The target was a DUF930 domain-containing protein from Hyphomicrobiales.

Target sequence: MVKPSRMLSEKVLDDPRSQDARKELSALAPADQVAQLCGLEAMAQVGAWSKDLLPDRVVAYAMTDPKMVGNAFSADGAALHSKREWYQLKFKCELSPDHKKVAAFEFLVGEPIPKKDWVEHSLSDEDGSLD

Starting nanobody, numbered sequentially rather than by an antibody scheme: QVQLVESGGGMVQPGGSLRLSCAASGFTFSDYSMSWVRRAPGKGPEWVSVILRFFNLKSYADSVEGRFTISRDNAKNTLYLQMNSLKPEDTALYYCARDNYYDLDDFDYWGQGTQVTVSS

A model of the two together, with the target as the first chain:
């Protein structure tokens, strides 16, 4: 598990370039807000950690259901999309008590998920950057 | 090797429209978020709009929202900015930039810019 000392998601969300992302986040139910906030932290942390990955999507529940215990959101069977490939992703996301910020984060990027398994996990290679 | 070439600028009256293009080469265009940034005379760079590689999201500066539309054509490796209802305040050199979104102050490659002048 990689455990960065600096959290990235608050700064990313405060940027003017995240205006639509903030609107989408605020419109979600509280449990979904947690999952999306932690997913944003995962993408930012993996992108900072790796020269080869350009994360653009995380599905926290892709292979197993995540768990929420107190302020800790744990995803042992997540998937991370980068450069038309899906990768196994495991992460632990500790939230502030109001669940608005990530306070601690650790992750492990695993092997590529075989394309034959993508449909089973509802994963696709769509270009999510198009309108 | 990475190149970004802007075009489509010109002179236009207030209320007019222009469409800017940015031709990209030397990288896999669809893998990257892309931004338009402008620099008015005597001013520093101002971010205008981004089209993100994830969430199918576009964002705009408050000063242009509702008037400008960013789009991309990945088959042509081209970024666009449709500018409607132009104002004198929109006069600037407009740059296409490859956006390193997670490193918030880092556009890693820029074009040469295309001039937009809005005057009566």
């Amino acid at each position: 598990m990689v455990k960065p000392s600096r959290m990235l998601s608050e700064k990313v969300l405060d940027d003017p370039r995240s205006q639509d992302a903030r609107k989408e986040l605020s419109a979600l139910a509280p449990a979904d807000q947690v999952a999306q906030l932690c997913g944003l932290e995962a993408m930012a942390q993996v992108g900072a950690w790796s020269k080869d990955l350009l994360p653009d999507r995380v599905v926290a529940y892709a292979m197993t259901d995540p768990k929420m215990v107190g302020n800790a959101f744990s995803a042992d069977g997540a998937a991370l999309h980068s450069k038309r490939e899906w990768y196994q992703l495991k992460f632990k996301c500790e939230l502030s008590p109001d669940h608005k910020k990530v306070a601690a984060f650790e992750f492990l990027v695993g092997e590529p998920i075989p394309k034959k398994d993508w449909v089973e996990h509802s994963l696709s290679d769509e270009d999510g950057s198009l309108d | 090797q990475v190149q970004l070439v802007e075009s489509g600028g010109g002179m236009v009256q207030p209320g007019g429209s222009l469409r800017l293009s940015c031709a990209a080469s030397g990288f896999t265009f669809s893998d990257y978020s892309m931004s338009w940034v402008r620099r008015a005379p005597g001013k520093g760079p101002e971010w205008v709009s981004v089209i993100l590689r994830f969430f199918n999201l576009k964002s705009y500066a408050d000063s242009v929202e509702g008037r400008f539309t960013i789009s991309r054509d990945n088959a042509k490796n081209t970024l666009y900015l449709q500018m409607n209802s132009l104002k004198p305040e929109d006069t600037a050199l407009y740059y296409c930039a490859r956006d390193n979104y997670y490193d918030l102050d880092d556009f890693d490659y820029w074009g040469q810019g295309t001039q937009v002048t809005v005057s009566s």

All complexes were modelled, so the structures and binding outcomes are predictions, not measurements.

The first mutant, with Asp99Glu and Asp105Gln in the binder's CDR3, was expected to reduce affinity. It lengthened one acidic side chain and neutralized another. Neither it nor the starting design could be placed reliably on the target, so contacts offered no explanation. The starting design remained the parent.

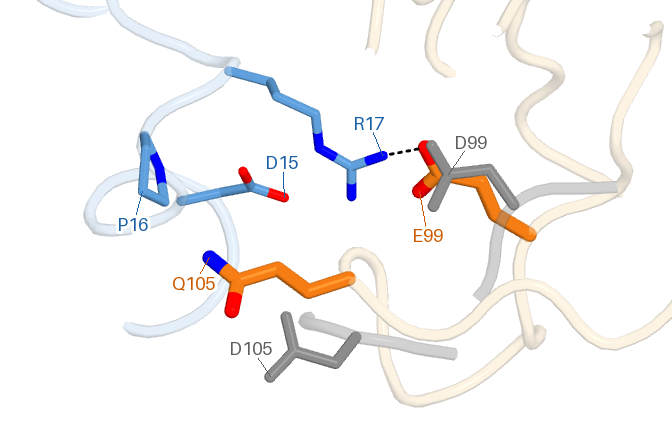
Asp99Glu and Asp105Gln near target Asp15, Pro16 and Arg17, with the parent overlaid on the mutant's pose (old side chains gray, new ones orange, target residues blue). In every panel, a dashed line is a polar contact in that particular model; the discussion ignores those that don't recur across predictions.

Val50Glu, Asn56Thr and Ser59Leu in CDR2 were also predicted to reduce affinity. They added a charge, a branched polar group and a hydrophobic group, but the binding mode stayed uncertain and the parent was kept.

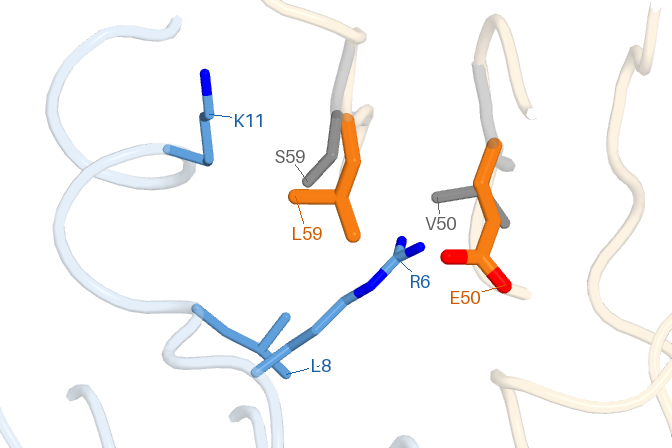
Val50Glu and Ser59Leu near target Arg6, Leu8 and Lys11, with the parent overlaid on the mutant's pose.

Combining Arg53Lys in CDR2 with Tyr101Leu and Leu104Ile in CDR3 lowered the expected affinity. Removing the aromatic ring was the largest chemical change, but without a dependable complex the cause was unclear. All three were dropped.

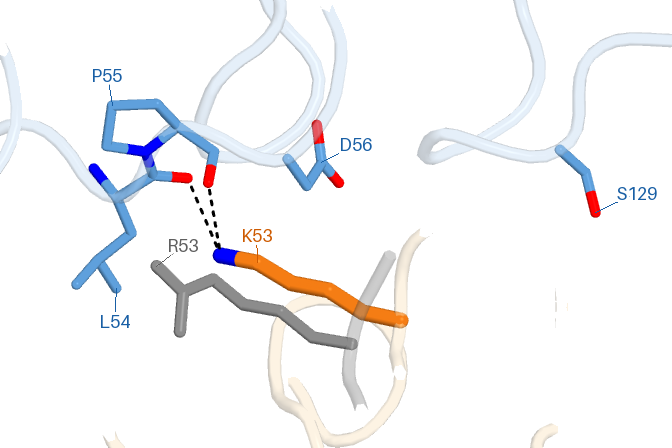
Arg53Lys beside target Leu54, Pro55, Asp56 and Ser129.

Asp31Tyr in CDR1 and Leu104Gln in CDR3 were expected to enhance affinity, and this mutant became the parent. A credible binding mode emerged, with binder Tyr31 against target Lys83 and Arg84, whose long side chains can suit an aromatic face. Binder Gln104 made no consistent contact, although removing a hydrophobic side chain there may also have helped.

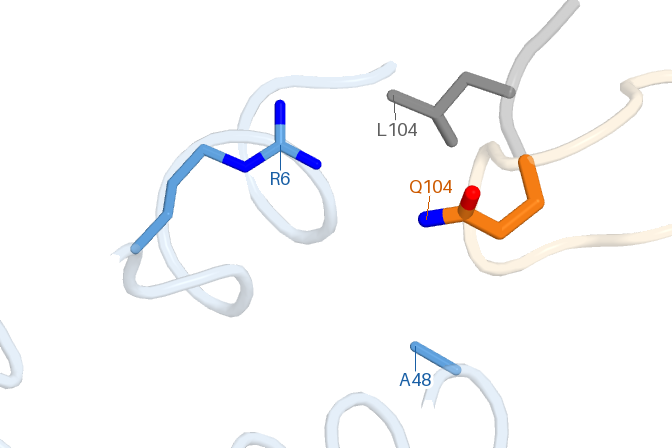
Leu104Gln with target Arg6 and Ala48, the parent overlaid on the mutant's pose.

Tyr101Phe and Tyr102Leu in CDR3 enhanced the predicted affinity and were carried forward. Binder residue 101 lost its hydrogen bond to target Ser18, stayed against Val12 and Arg17, and reached Asp15. Binder residue 102 kept target Val12 and Ala44 but gave up Met43 and a hydrogen bond to the Pro55 backbone. The binder shifted, bringing its Phe54 onto target Leu40 and Met43 and its Phe55 onto Ala21. The smaller leucine may have opened this hydrophobic surface to CDR2.

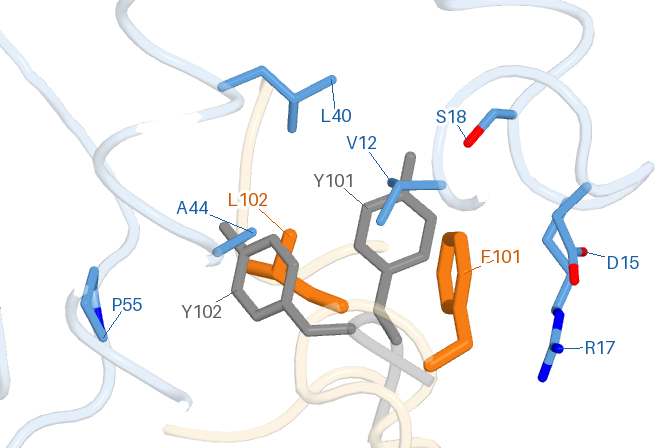
Tyr101Phe and Tyr102Leu among target Val12, Asp15, Arg17, Ser18 and Ala44.

With Phe55Tyr in CDR2 and Asp106Pro in CDR3, affinity was expected to stay about the same, so the parent stood. Binder residue 55 moved from target Ala21 and Leu40 to Gln36, Met43 and Arg57, hydrogen bonding to Gln36 and, backbone to backbone, with Asp56. The proline removed a salt bridge to target Arg17, so gains and losses may have cancelled.

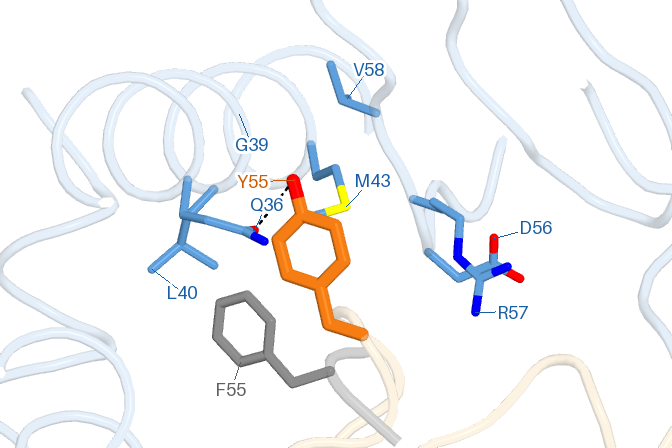
Phe55Tyr among target Gln36, Leu40, Met43, Asp56 and Arg57.

Pairing Phe54Trp with Phe55Tyr was predicted to reduce affinity, and the pair was set aside. Binder Trp54 kept target Leu40 and Met43, lost Asp56, and added Val12 and a hydrogen bond to the Pro55 backbone. Binder Tyr55 again reached target Met43 and Arg57. These local contacts did not explain the decline. Elsewhere, binder Tyr31, Tyr32 and Trp47 lost target Arg84, Leu54 and Pro16, respectively, suggesting that this parent accommodated both larger rings at a cost.

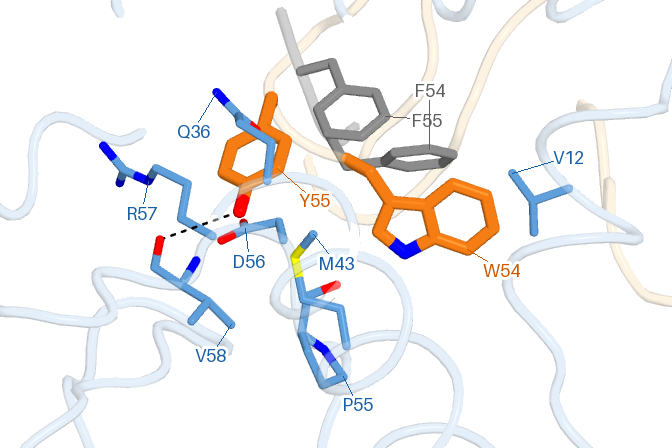
Phe54Trp and Phe55Tyr near target Val12, Met43, Pro55 and Arg57.

Ser30Arg in CDR1 with Phe107Glu in CDR3 was expected to reduce affinity sharply and was discarded. Binder Ser30 had hydrogen bonded to target Asp127, while binder Phe107 had only grazed Arg17. The mutant had no reliable placement. Losing that bond, or putting a charge where a ring may have supported CDR3, could have been responsible.

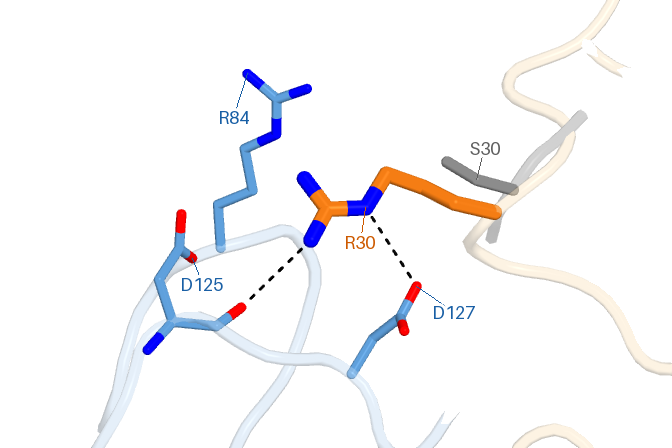
Ser30Arg near target Arg84, Asp125 and Asp127.

Asn56Met and Ser59Lys in CDR2 also brought a large predicted loss of affinity and were not kept. Binder Asn56 had rested on target Leu130, and binder Ser59 had hydrogen bonded to the backbone of target Arg17. The binding mode became uncertain, perhaps because a long, positive lysine fitted poorly beside that arginine.

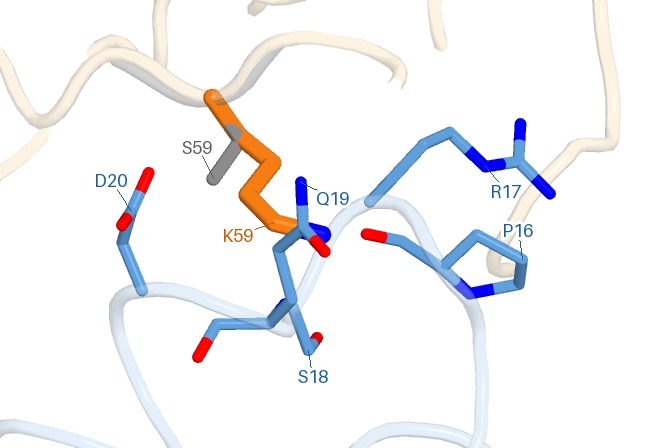
Ser59Lys overlaid on the parent's pose, beside target residues Pro16 to Asp20.

Phe54Trp together with Asn56Gly was expected to enhance affinity, giving a new parent. Binder Trp54 retained target Leu40, Met43 and Asp56, adding Val12 and a hydrogen bond to the Pro55 backbone. An indole offers both a broader hydrophobic face and a donor that phenylalanine lacks. Binder Gly56 lost target Leu130, and binder Phe55 moved from target Ala21 and Leu40 to Arg57. Since Trp54 had fared worse alongside Tyr55 and Asn56, glycine may have let the loop adjust around it.

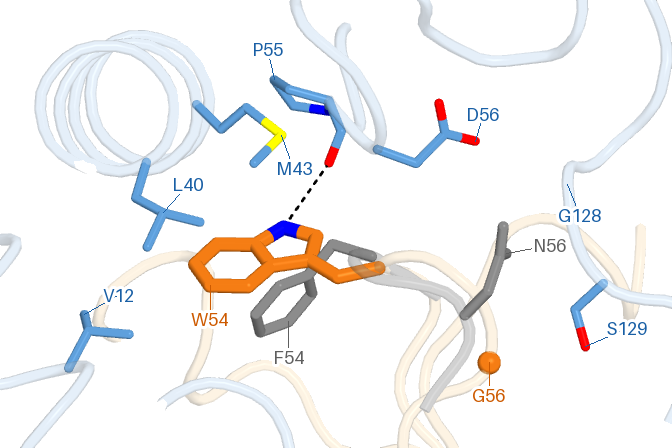
Phe54Trp and Asn56Gly with target Val12, Leu40, Met43, Pro55 and Asp56.

For Lys58Ala in CDR2 and Phe101Gly in CDR3, the prediction was greatly reduced affinity, and the parent was retained. The mutations removed the binder lysine's salt bridge to target Asp131 and the ring that had lain against target Asp15 and Arg17. No trustworthy complex remained, and either loss could have mattered.

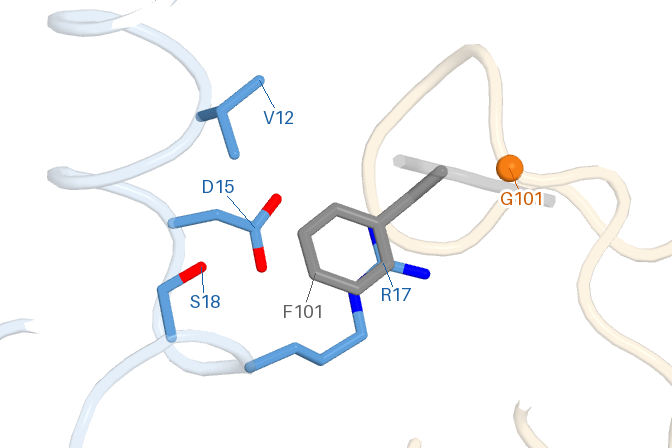
Phe101Gly overlaid on the parent's pose, near target Val12, Asp15, Arg17 and Ser18.

The triple mutant Trp54Tyr, Phe55Gly and Leu102Phe was expected to reduce affinity greatly and was dropped. It shrank the ring covering target Val12, Leu40 and Met43, deleted the one against Arg57, and enlarged a side chain that had only brushed Val12 and Ala44. The binder could no longer be positioned with confidence, plausibly because CDR2 had lost so much aromatic surface.

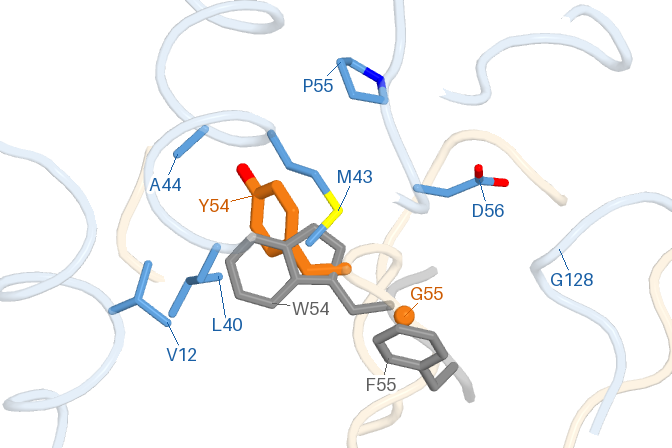
Trp54Tyr and Phe55Gly near target Val12, Leu40, Met43 and Asp56.

Phe29Leu in CDR1, combined with Phe55Tyr and Asp106Pro, was predicted to enhance affinity, and this mutant became the parent. Binder Tyr55 kept target Arg57 and added Gln36, Met43 and a backbone hydrogen bond with Asp56. Binder Ser59, Tyr60 and Asp62 gained hydrogen bonds to target Ala21, Asp20 and Gln19, respectively, although binder Trp54 lost its bond to Pro55.

Phe55Tyr and Asp106Pro had earlier been neutral together. This time the binder carried Trp54 and Gly56, and its Asp106 had no salt bridge to lose, which may explain the difference. Binder residue 29 made no lasting target contact before or after, but an indirect contribution remained possible.

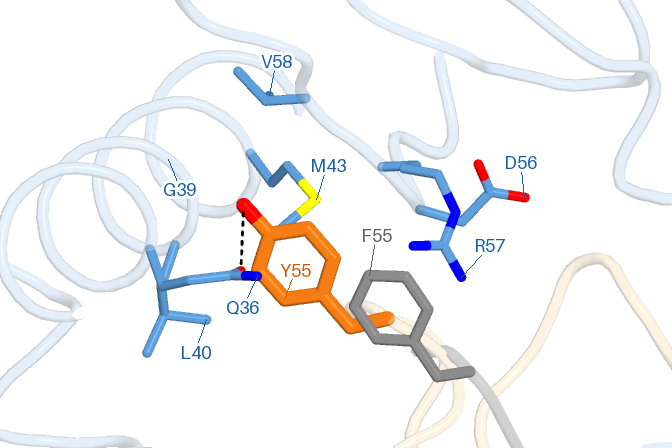
Phe55Tyr beside target Gln36, Met43, Asp56 and Arg57.

Ile51Leu and Leu57Tyr in CDR2 left the expected affinity essentially unchanged and were not adopted. Binder Tyr57 kept target Ala21, reached Glu24 and hydrogen bonded to Gln36. However, binder residue 51 and framework Arg72 both let go of target Asp131, breaking the arginine's salt bridge and backbone hydrogen bond and possibly offsetting the gain.

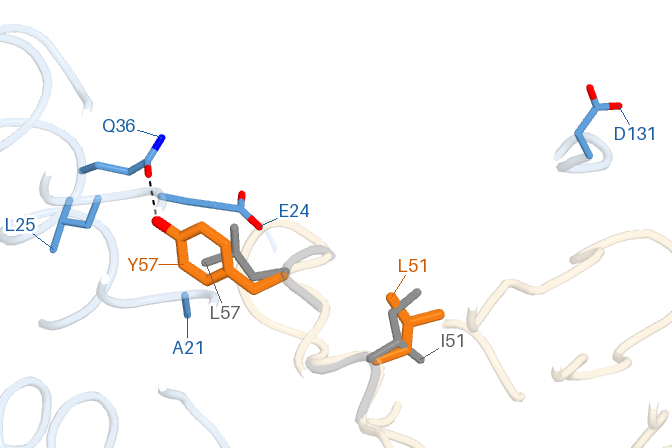
Ile51Leu and Leu57Tyr with target Ala21, Glu24, Gln36 and Asp131.

Leu52Ile and Tyr55Thr in CDR2 were expected to reduce affinity substantially, so the parent stayed. Binder residue 52 touched the target only lightly in either form, whereas Thr55 lost all of the tyrosine's contacts with target Gln36, Met43, Asp56 and Arg57. Binder Ser59 also lost hydrogen bonds to target Asp20 and Ala21. Threonine was probably too short to replace the ring, though its effect was not isolated.

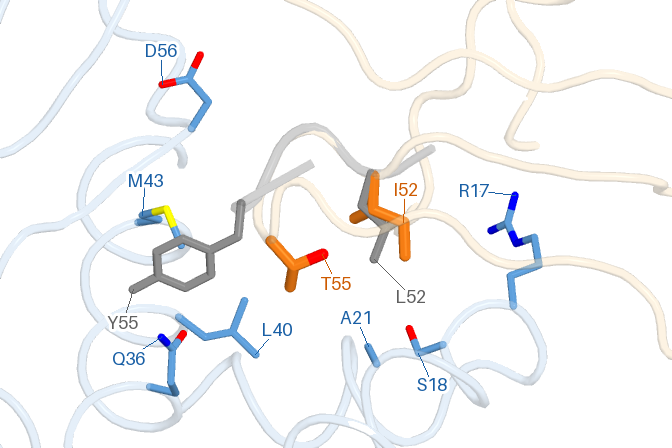
Leu52Ile and Tyr55Thr near target Ser18, Ala21, Gln36, Met43 and Asp56.

When Leu57Tyr was paired with Leu102Met, predicted affinity fell, and neither was kept. Binder Tyr57 again added target Glu24 and Gln36. Binder Met102 stayed on target Val12 and reached Leu8, but lost the leucine's packing and backbone hydrogen bond with Lys11. Because Tyr57 had appeared in a neutral mutant, the more flexible methionine seemed the likelier cause.

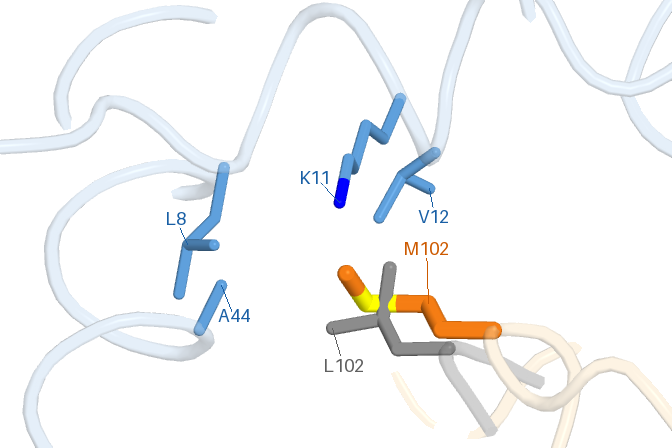
Leu102Met among target Leu8, Lys11, Val12 and Ala44.

Ser30Gly, Tyr31Phe and Phe101Tyr were together expected to reduce affinity and were set aside. Binder residue 30 lost a faint contact with target Asp56, and residue 31 exchanged target Leu54 for Arg84. Binder Tyr101 gained hydrogen bonding to target Ser18, while binder Ser59 lost its bond to Ala21. The contacts singled out no cause, but the restored hydroxyl at 101 was not enough to improve this mutant.

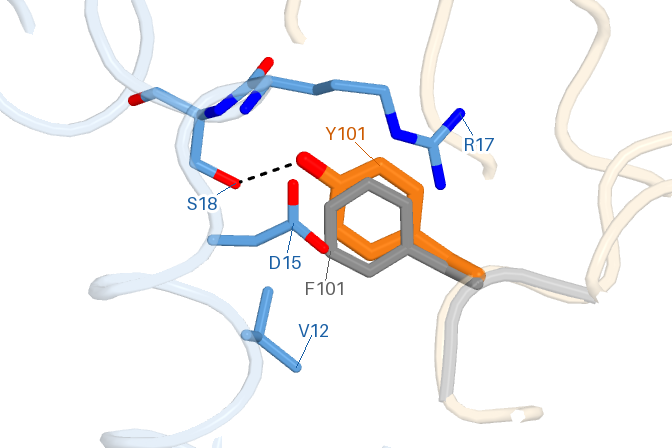
Phe101Tyr beside target Val12, Asp15, Arg17 and Ser18.

Arg53Pro with Trp54Tyr was predicted to reduce affinity severely, leaving the parent in place. Binder Arg53 had lain along target Leu54, Pro55 and Asp56 and hydrogen bonded to the Pro55 backbone, while binder Trp54 had covered target Val12, Leu40 and Met43. The mutant found no convincing binding mode. Proline cannot donate a hydrogen bond and may have distorted CDR2, while tyrosine offered less hydrophobic surface.

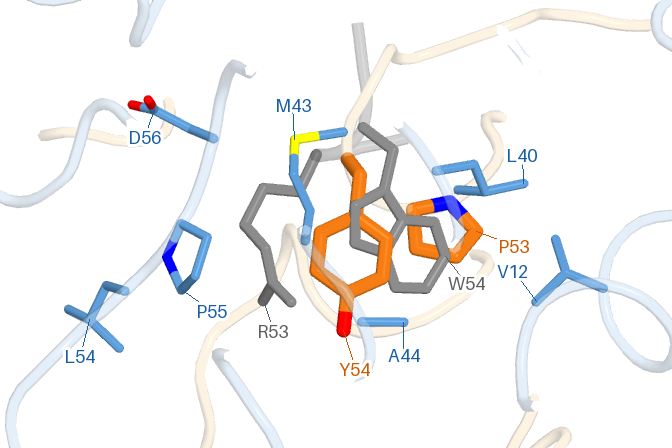
Arg53Pro and Trp54Tyr near target Val12, Leu40, Met43, Leu54 and Pro55.

The best design carried Phe29Leu, Asp31Tyr, Phe54Trp, Phe55Tyr, Asn56Gly, Tyr101Phe, Tyr102Leu, Leu104Gln and Asp106Pro. Its interface was modelled with confidence, and its expected affinity was far above that of the starting nanobody.

Final sequence: QVQLVESGGGMVQPGGSLRLSCAASGFTLSYYSMSWVRRAPGKGPEWVSVILRWYGLKSYADSVEGRFTISRDNAKNTLYLQMNSLKPEDTALYYCARDNFLDQDPFDYWGQGTQVTVSS

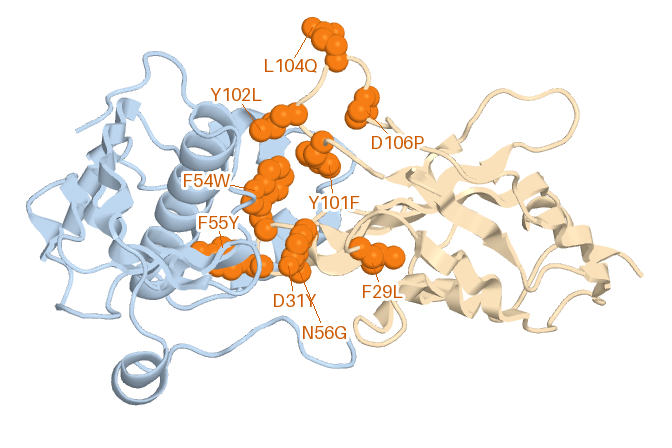
The final complex, with the target pale blue, the binder pale orange and side chains that differ from the start as orange spheres.

Overall, the predictions favored an aromatic CDR2 against the target's helical surface. Binder Trp54 covered target Val12, Leu40 and Met43, and binder Tyr55 spanned target Gln36, Met43 and Arg57. The pair was favored in a loop with Gly56 and disfavored in one with Asn56, suggesting a need for flexibility. In CDR3, the preferred designs had hydrophobic Phe101 against target Val12, Asp15 and Arg17, and a compact Leu102 against target Lys11 and Val12. In CDR1, they had aromatic Tyr31 against target Leu54 and Lys83.

Around this core, the favored design kept polar contacts. Binder Arg53 and the small Ser59 hydrogen bonded to the target backbone, framework Tyr60 and Asp62 engaged the target around Gln19, and binder Asp99 and Arg72 formed salt bridges with target Arg17 and Asp131, respectively.

The predictions disfavored mutants that shrank or removed the binder's rings at 54, 55 or 101, put proline at 53, or replaced Ser30 or Ser59 with long, positive side chains. Each of these changes came with other mutations, so the individual preferences remained inferences. New local hydrogen bonds often brought no predicted gain when contacts elsewhere were lost.